# An antibody Fv against a Deinococcus antitoxin domain

A phenylalanine in a helix near the start of the target chain was the most distinctive residue of this site, an aromatic ring among leucines, arginines and acidic side chains. The target was the antitoxin Xre/MbcA/ParS toxin-binding domain-containing protein of Deinococcus radiomollis, possibly a single domain of it. All structures and binding effects described here were computed, and none was measured.

Target sequence: MTAELPPPDAQFEELLRFLRQLATEVLGDAEAARLWLRTPLPGLDSQAPIDLLDSRAGFDRVRNSLLRQAKGMY

Starting Fv: VH: EVQLVQSGAEVKKPGESLKISCKGSGYGSTLKVIGWVRQMPGKGLEWMGFIIPGWSYTNYAPSFQGQVTISADKSISTAYLQWSSLKASDTAMYYCARLRGVLLGRRLDSWGQGTLVTVSS VL: DIQMTQSPSSLSASVGDRVTITCRASQSIYDDLAWYQQKPGKAPKLLIYAASSLQSGVPSRFSGSGSGTDFTLTISSLQPEDFATYYCQQGDSLPLTFGQGTKVEIK

Structure prediction before any mutation:
Amino acid sequence: MTAELPPPDAQFEELLRFLRQLATEVLGDAEAARLWLRTPLPGLDSQAPIDLLDSRAGFDRVRNSLLRQAKGMY
Amino acid sequence: EVQLVQSGAEVKKPGESLKISCKGSGYGSTLKVIGWVRQMPGKGLEWMGFIIPGWSYTNYAPSFQGQVTISADKSISTAYLQWSSLKASDTAMYYCARLRGVLLGRRLDSWGQGTLVTVSS
Amino acid sequence: DIQMTQSPSSLSASVGDRVTITCRASQSIYDDLAWYQQKPGKAPKLLIYAASSLQSGVPSRFSGSGSGTDFTLTISSLQPEDFATYYCQQGDSLPLTFGQGTKVEIK
């Protein structure tokens, strides 16, 4: 895994831009990324990724779920 | 299940300060993302901005930047909208609402009942 | 800012009619479009989000479609309780912006 975490002092908007870009790259395009972000996932306690982004802990969970897909487990 | 209860109607004079509240329930001890919407008499809906307590983050629509203050007190699950010096043009209904989809697909899925603010000489 | 233009501004209809309201964005908002209903003296109520997803508790006669810049709210068979003002709202970019509203009245 070569993806880097955002800087420790990254602001909310920088983290969201990073996540949007990562999702697009991992899932192939913006439409796939938007669909994934709205889809309840078992690994997120049947919550949609987009609904967890109101906290840093939720952001980290979503990012890690996305990186897991990028590792080629599929 | 998210319920938002706003403070009561206010009648004020120009130049006075005001802080109105939006108390949430039905989402445990964590205050969720709260946005504010203005509706001037007989007019449509205007976005004012929002607060994300979990990020300590506040965002204002450009036309409201510097005109109001949005804040929250997580210990009592309450968001606030505040003016330091009211103008007659601030006369409107003010709604708080829970914002979903912080990154994208943003929508307001639960609304307070509204607080009517009347500012007149 | 993304401008949202609703059409028509008002319409008259009878119970049982199929009603269509359109909303146009000034640039692509993908599917980040929500629809609200507001009755006089009441807070708005979310009907549709993500262009076509029905909010929990909203009757199935309400539906949404569209992507990009052109969106439609449809009421398949208008009921007496559906006479209200309807707003679209884009959720793609900050600041959030609403359409000017469409008032649906009794013919």
């Amino acid at each position: 895994m070569t993806a880097e975490l955002p800087p420790p002092d990254a602001q909310f908007e920088e983290l969201l831009r990073f996540l949007r870009q990562l999702a697009t790259e991992v899932l192939g395009d913006a439409e796939a990324a938007r669909l994934w972000l709205r889809t309840p996932l078992p690994g997120l306690d049947s919550q949609a990724p987009i609904d967890l982004l109101d906290s840093r802990a939720g952001f980290d969970r979503v990012r890690n779920s996305l990186l897991r897909q990028a590792k080629g487990m599929y | 299940e998210v319920q938002l209860v706003q403070s009561g109607a206010e009648v004020k004079k120009p130049g006075e300060s005001l802080k109105i509240s939006c108390k949430g329930s039905g989402y445990g001890s964590t205050l969720k993302v709260i946005g504010w919407v203005r509706q001037m008499p007989g007019k449509g809906l205007e976005w004012m901005g929002f607060i994300i307590p979990g990020w300590s983050y506040t965002n204002y629509a450009p036309s409201f930047q510097g005109q109001v203050t949005i804040s929250a007190d997580k210990s009592i699950s309450t968001a606030y909208l505040q003016w330091s010096s009211l103008k007659a043009s601030d006369t409107a209904m003010y709604y708080c609402a829970r914002l979903r989809g912080v990154l994208l697909g943003r929508r307001l899925d639960s609304w307070g009942q509204g607080t009517l603010v009347t500012v007149s000489s | 800012d993304i401008q949202m233009t609703q059409s028509p501004s008002s319409l008259s209809a009878s119970v049982g009619d199929r009603v269509t309201i359109t909303c146009r964005a000034s640039q692509s908002i993908y599917d980040d479009l929500a629809w609200y209903q507001q009755k006089p003296g009441k807070a708005p109520k979310l009907l549709i989000y993500a262009a076509s997803s029905l909010q929990s508790g909203v009757p199935s006669r309400f539906s949404g479609s569209g992507s990009g810049t052109d969106f439609t709210l449809t009421i398949s068979s208008l009921q007496p309780e559906d006479f209200a003002t309807y707003y679209c709202q884009q959720g793609d970019s900050l600041p959030l912006t609403f359409g000017q509203g469409t008032k649906v009245e009794i013919k």

Antibody residues are labelled heavy or light and numbered sequentially along each chain. Each mutant was built on the incumbent, the best design up to that point. The first incumbent was the starting Fv, for which no binding pose could be modelled reliably.

## The CDR-L1 and CDR-H2 loops

Against the target, the light p.Tyr30Arg mutant was predicted to perform worse than the incumbent. It exchanged an aromatic ring in CDR-L1 for a positive charge, but neither form docked convincingly, so contacts could not explain the result.

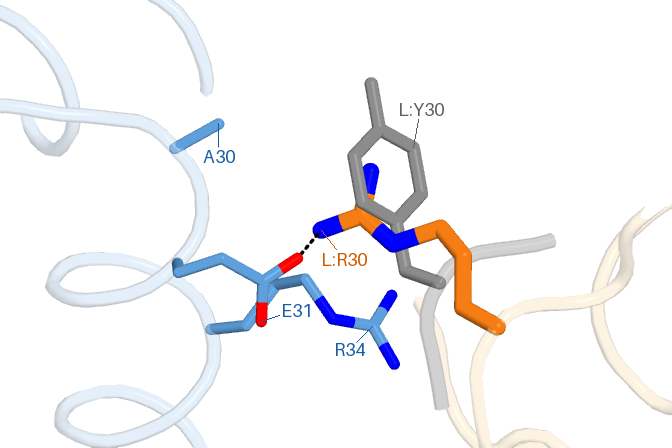
Light p.Tyr30Arg with target Ala30, Glu31 and Arg34, showing the old side chain in gray, the new one in orange and target residues in blue. In every panel, a dashed line is a polar contact in that particular model; only those that persist from model to model count as bonds in the text.

After heavy p.Tyr57Phe in CDR-H2 and light p.Asp31Tyr in CDR-L1, the antibody was expected to hold the target more loosely than the incumbent. One mutation removed a hydroxyl and the other replaced an acid with a ring. The pose remained uncertain, and the starting Fv stayed in place.

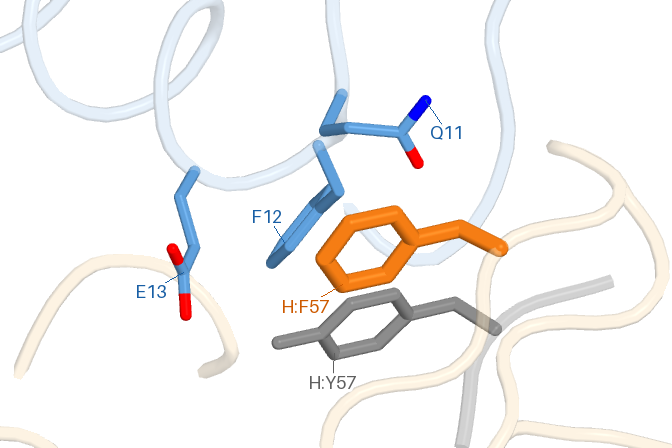
Heavy p.Tyr57Phe with target Gln11, Phe12 and Glu13.

## CDR-H3 and its surroundings

With heavy p.Leu103Asp in CDR-H3, predicted binding was greatly improved. A credible pose appeared, in which the aspartate lay against target Leu16 and formed a salt bridge with target Arg20. A leucine cannot pair with arginine, so the new charge plausibly anchored the loop on this helix. This mutant became the incumbent.

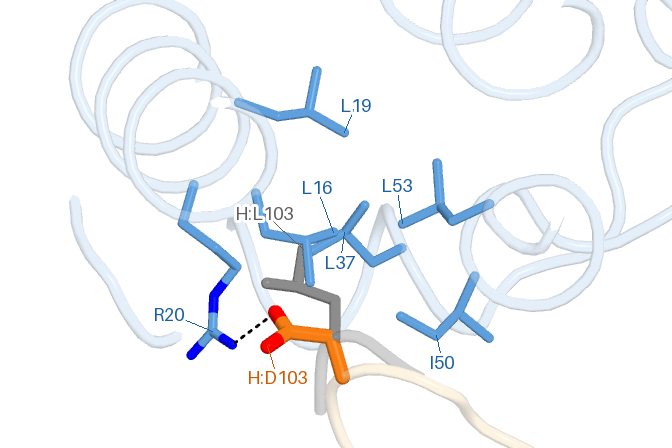
Heavy p.Leu103Asp with target residues including Leu16, Arg20 and Leu53.

The computed effect of heavy p.Asp103Glu together with heavy p.Leu104Tyr was a reduction in binding. The longer acid kept the bridge to target Arg20 and the contact with Leu16. Next door, heavy Leu104 had rested on target Arg38 and Ile50, whereas the tyrosine lay against Arg20, Arg34 and Leu37. That shift may have been costly, though the mutations could not be judged separately.

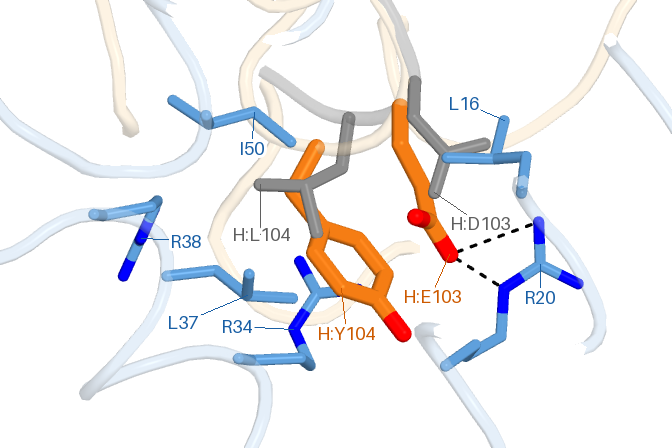
Heavy p.Asp103Glu and p.Leu104Tyr with target residues including Arg20, Arg34, Leu37 and Arg38.

On its own, heavy p.Leu104Tyr was also predicted to perform worse than the incumbent. The ring kept target Ile50 but traded Arg38 for Arg34. In this version of the loop, the extra bulk apparently bought no better fit, and the leucine stayed.

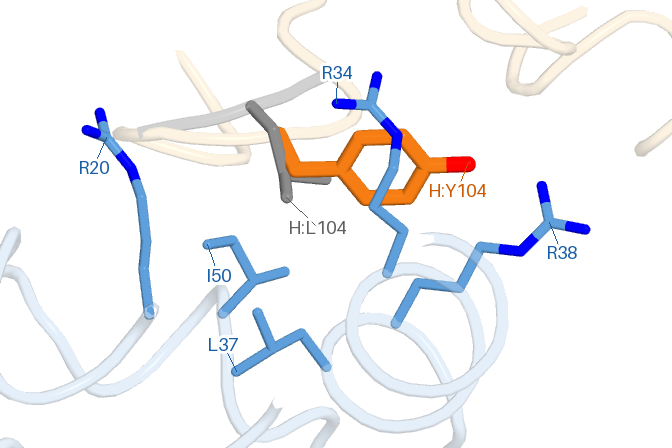
Heavy p.Leu104Tyr with target residues including Arg34, Arg38 and Ile50.

After heavy p.Arg107Glu in CDR-H3 and light p.Asp92Phe in CDR-L3, the modelled grip was tighter than the incumbent's. Heavy Arg107 had made no lasting contact, whereas the glutamate formed a salt bridge with target Arg38. That arginine left light Asp31 and heavy Leu104, gained a hydrogen bond from the backbone of heavy Gly105, and came close to the like charge of heavy Arg100. Light Phe92 gave up the aspartate's bridge to target Arg34 and found no steady partner. The charge reversal seemed the likelier source of the gain, but it was not tested alone. Both mutations were carried forward.

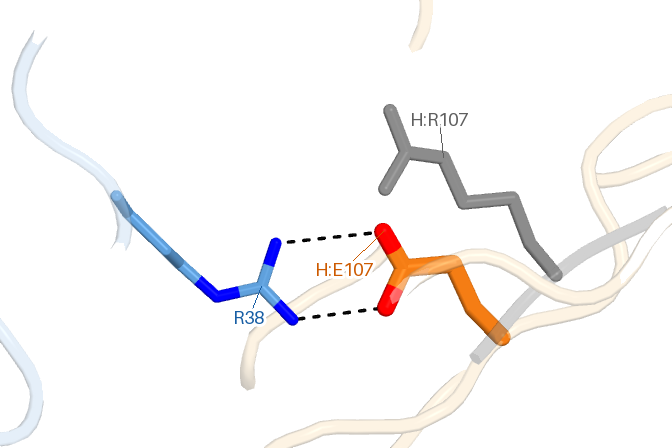
Heavy p.Arg107Glu with target Arg38.

With heavy p.Ile34Val in CDR-H1 and heavy p.Leu104Tyr, binding was predicted to improve. Neither residue at heavy position 34 engaged the target steadily. Heavy Leu104 had by now settled against target Arg34 and Leu37, and the tyrosine lay against Arg20 and Arg34. Since the same tyrosine had hurt earlier, the valine or the altered charges around it may have mattered; the contacts did not settle which. Both mutations joined the incumbent.

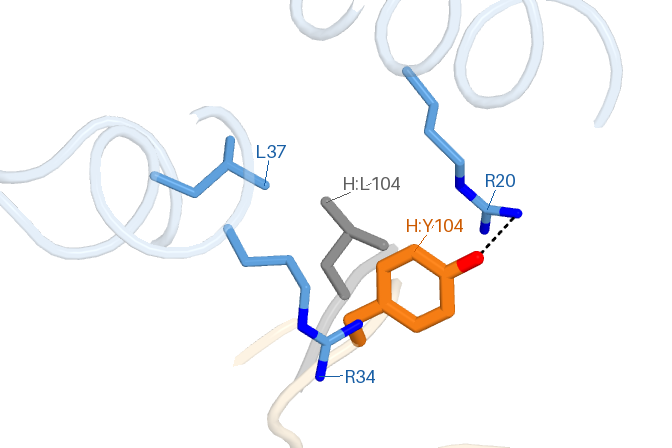
Heavy p.Leu104Tyr with target Arg20, Arg34 and Leu37.

The predicted effect of heavy p.Asp109Ile, at the base of CDR-H3, was an improvement. Neither side chain made a steady target contact, yet the loop sat differently. Heavy Arg100 reached target Ile50, heavy Val102 reached target Asp54, and heavy Tyr104 left target Arg20 and hydrogen-bonded to Arg38. The mutation probably acted indirectly, through the shape of the loop, and it was kept.

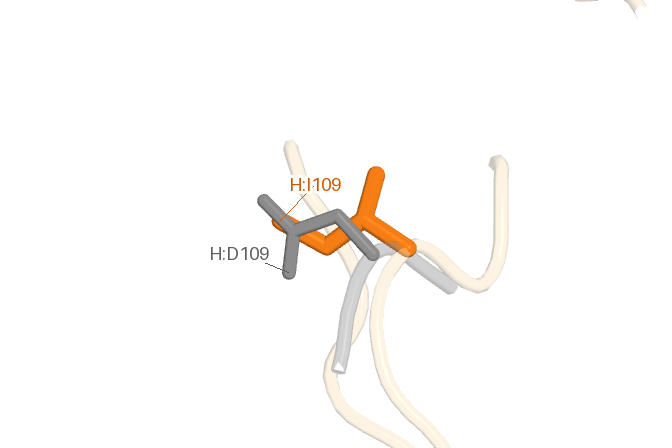
Heavy p.Asp109Ile, with no target residue close enough to be drawn.

The heavy p.Tyr104Asp mutant was predicted to perform far worse than the incumbent. The tyrosine had spread across target Arg34, Leu37, Arg38 and Ile50 and hydrogen-bonded to Arg38, whereas the aspartate reached only Arg34. Despite the nearby arginines, a short acid seemed a poor substitute for a side chain that could cover nonpolar surface.

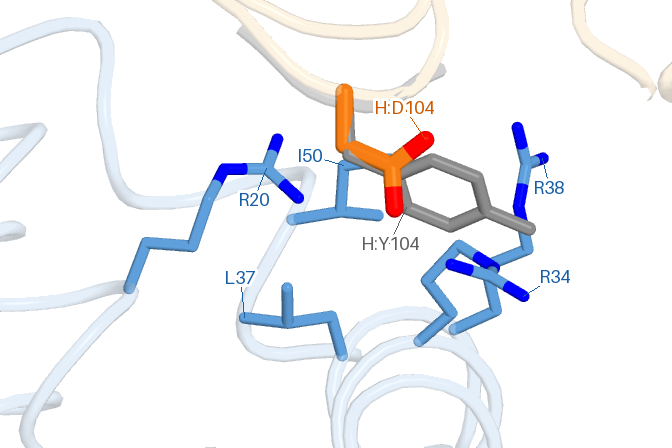
Heavy p.Tyr104Asp with target residues including Arg34, Leu37, Arg38 and Ile50.

## Heavy-chain loops and the CDR-L1 edge

After heavy p.Tyr57Pro in CDR-H2, the antibody was expected to hold the target far more loosely. The tyrosine had lain along target Asp9, Phe12 and Glu13, with a hydrogen bond to Glu13. With proline, no dependable pose remained. Proline removes the aromatic ring and constrains the backbone, and either could have unseated the loop.

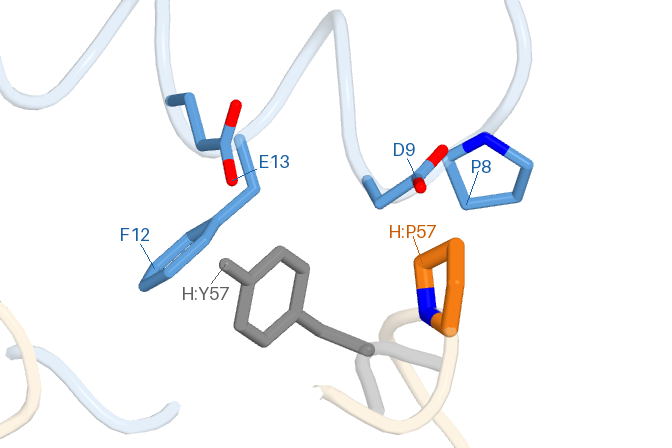
Heavy p.Tyr57Pro, laid onto the incumbent's pose, with target Pro8, Asp9, Phe12 and Glu13.

With heavy p.Tyr104Leu and light p.Tyr30Ser, predicted binding was compromised. The leucine retained target Arg34, Leu37 and Ile50 but lost Arg38, including the hydrogen bond. Light position 30 only grazed target Arg34 in either form, which made the heavy-chain mutation the likelier cause, though not a proven one.

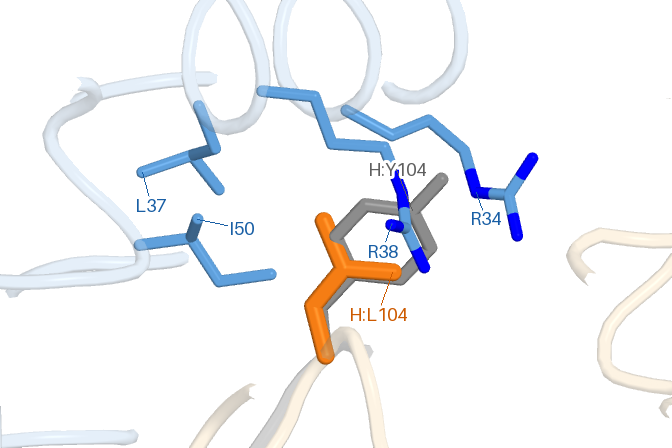
Heavy p.Tyr104Leu with target Arg34, Leu37, Arg38 and Ile50.

The computed effect of heavy p.Lys32Leu in CDR-H1 with heavy p.Tyr57Phe was a large reduction in binding. The lysine had formed a salt bridge with target Asp54 and a hydrogen bond to the backbone of Asp51, while the leucine merely brushed Asp54. The phenylalanine stayed against target Phe12 and Glu13 but lost Asp9 and the hydrogen bond to Glu13. Heavy Tyr104 also slipped from target Arg38 toward Arg20. Both mutations stripped polar groups from beside target acids, so either could have contributed.

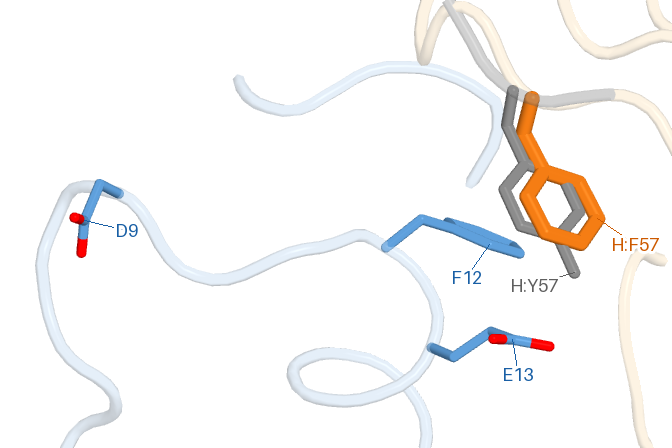
Heavy p.Tyr57Phe with target Asp9, Phe12 and Glu13.

The mutant with heavy p.Ile52Val in CDR-H2 and heavy p.Arg100Glu in CDR-H3 was predicted to perform far worse than the incumbent. The shorter valine kept target Asp54 but no longer reached Phe12. Heavy Arg100 had rested on target Ile50 and bridged to Asp51, whereas the glutamate put a negative charge beside that aspartate. Heavy Tyr104 lost target Arg38 as well. Repulsion and looser packing were both plausible causes.

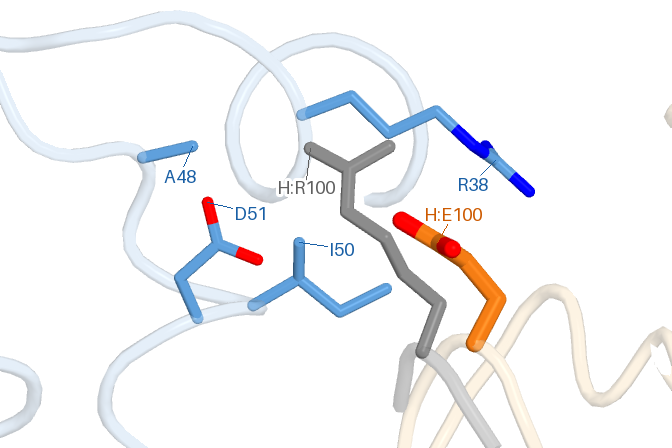
Heavy p.Arg100Glu with target Arg38, Ala48, Ile50 and Asp51.

After heavy p.Tyr104Leu and light p.Tyr30Asn, the modelled grip was looser than the incumbent's. This time the leucine met only target Arg20, and the asparagine lost the faint touch on target Arg34. Heavy Gly105 regained its backbone bond to target Arg38, but heavy Arg100 came away from target Ile50 and heavy Val102 from target Asp54. The result again suggested that this loop sat better with tyrosine, although the light-chain mutation confounded the comparison.

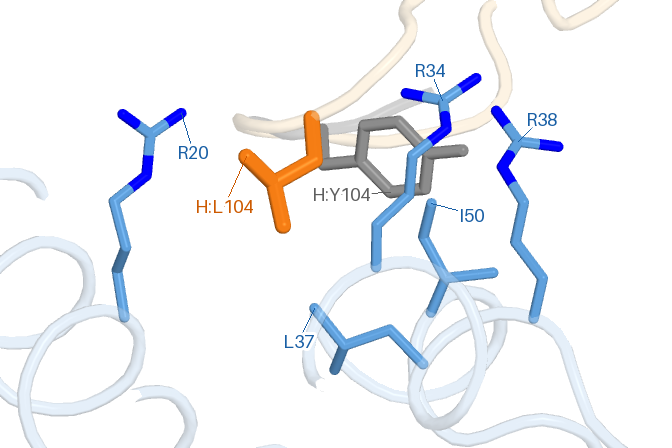
Heavy p.Tyr104Leu with target residues including Arg20, Arg34 and Arg38.

## The tip of CDR-H3 and its partners

With heavy p.Asp103Glu and heavy p.Glu107Asp, predicted binding was severely compromised. Glutamate at heavy position 103 still bridged to target Arg20, but the shorter acid at heavy position 107 lost target Arg38, which paired with light Asp31 instead. The bridges from heavy Lys32 to target Asp54 and from heavy Arg100 to target Asp51 also disappeared. Net charge was unchanged, so side-chain length evidently mattered at one or both positions.

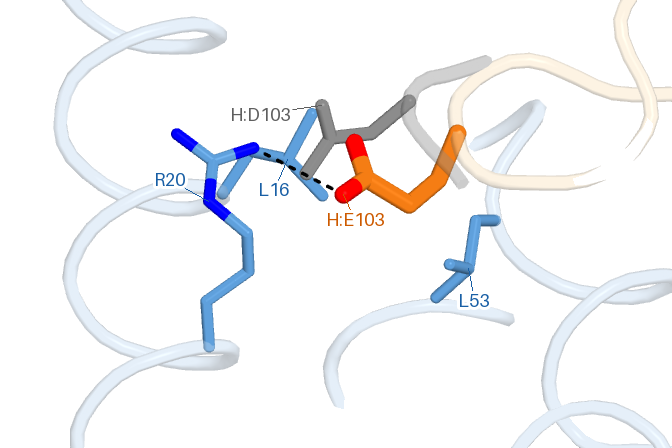
Heavy p.Asp103Glu with target Leu16, Arg20 and Leu53.

The predicted effect of heavy p.Tyr57Ser with heavy p.Val102Ile was a large reduction in binding. The serine only skimmed target Asp9 and Phe12 and lost Glu13. The isoleucine kept the valine's contacts with target Phe12, Leu16 and Leu53, but not Asp54, and heavy Lys32 lost its bond to the backbone of target Asp51. The missing ring was a plausible cause, though the larger isoleucine may also have displaced the loop.

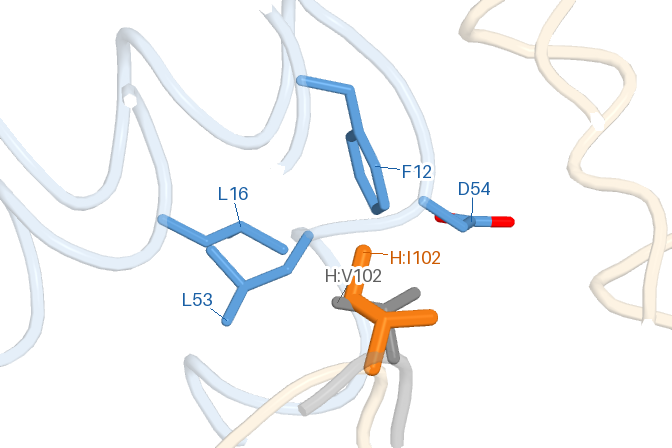
Heavy p.Val102Ile with target Phe12, Leu16, Leu53 and Asp54.

The mutant with heavy p.Asp103Pro and light p.Tyr30Arg was predicted to perform far worse than the incumbent. The proline lay against target Arg20 and Leu53 and made a backbone hydrogen bond to Arg20, but the salt bridge was gone. Light Arg30 brought a positive charge close to target Arg20 and Arg34. A new bridge from heavy Arg98 to target Asp51 came alongside lost contacts at heavy Val102 and Tyr104. Both mutations probably made the surface less hospitable to the target's arginines.

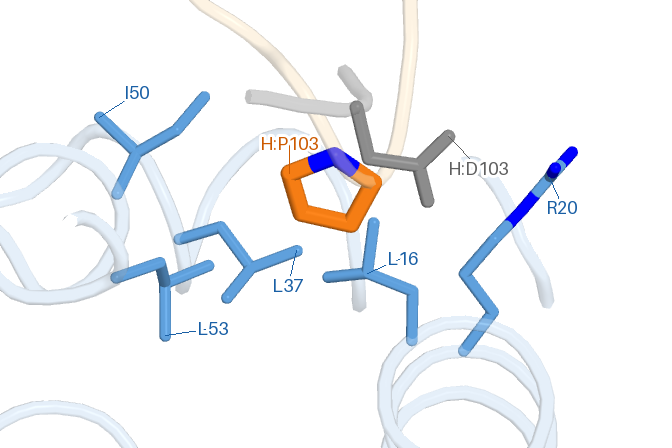
Heavy p.Asp103Pro with target residues including Leu16, Arg20 and Leu53.

## The interface as a whole

The best design was the incumbent established by heavy p.Asp109Ile. It also carried heavy p.Ile34Val, p.Leu103Asp, p.Leu104Tyr and p.Arg107Glu, together with light p.Asp92Phe. Its interface was modelled with confidence, and its predicted binding was far better than that of the start.

Final Fv: VH: EVQLVQSGAEVKKPGESLKISCKGSGYGSTLKVVGWVRQMPGKGLEWMGFIIPGWSYTNYAPSFQGQVTISADKSISTAYLQWSSLKASDTAMYYCARLRGVDYGRELISWGQGTLVTVSS VL: DIQMTQSPSSLSASVGDRVTITCRASQSIYDDLAWYQQKPGKAPKLLIYAASSLQSGVPSRFSGSGSGTDFTLTISSLQPEDFATYYCQQGFSLPLTFGQGTKVEIK

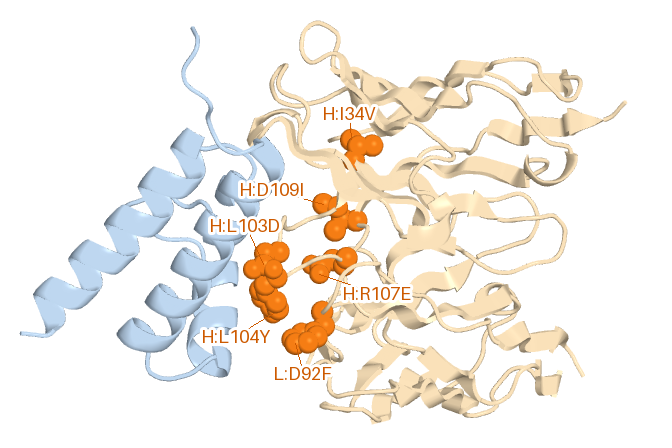
The whole final complex, with the target in pale blue, the antibody in pale orange and side chains that differ from the start as orange spheres.

The predictions favored a nonpolar center with matched charges around it, supplied almost entirely by the heavy chain. Target Phe12 was surrounded by heavy Ile52, Trp55, Tyr57 and Val102. Heavy Trp55, never mutated, also reached target Leu15 and Phe59 and bonded to the backbone of Leu53. At heavy position 57, the favored residue was tyrosine, offering a ring for target Phe12 and a hydroxyl for Glu13.

On the basic side, the models favored aspartate at heavy 103 for target Arg20 and glutamate at heavy 107 for target Arg38, against which light Tyr49 also lay. Tyrosine at heavy 104 covered target Leu37 and Ile50 and bonded to Arg38, but was favored only alongside the other changes. On the acidic side, heavy Lys32 and Arg100 met target Asp54 and Asp51. Isoleucine at heavy 109 was preferred to aspartate even without a target contact.

The predictions argued against proline at heavy 57 and a short acid at heavy 104. Less directly, because the evidence came from paired mutations, they also argued against placing like charges beside target Asp51 or Arg20, removing the polar groups that met the target's acids, and changing the lengths of the acids already paired with its arginines.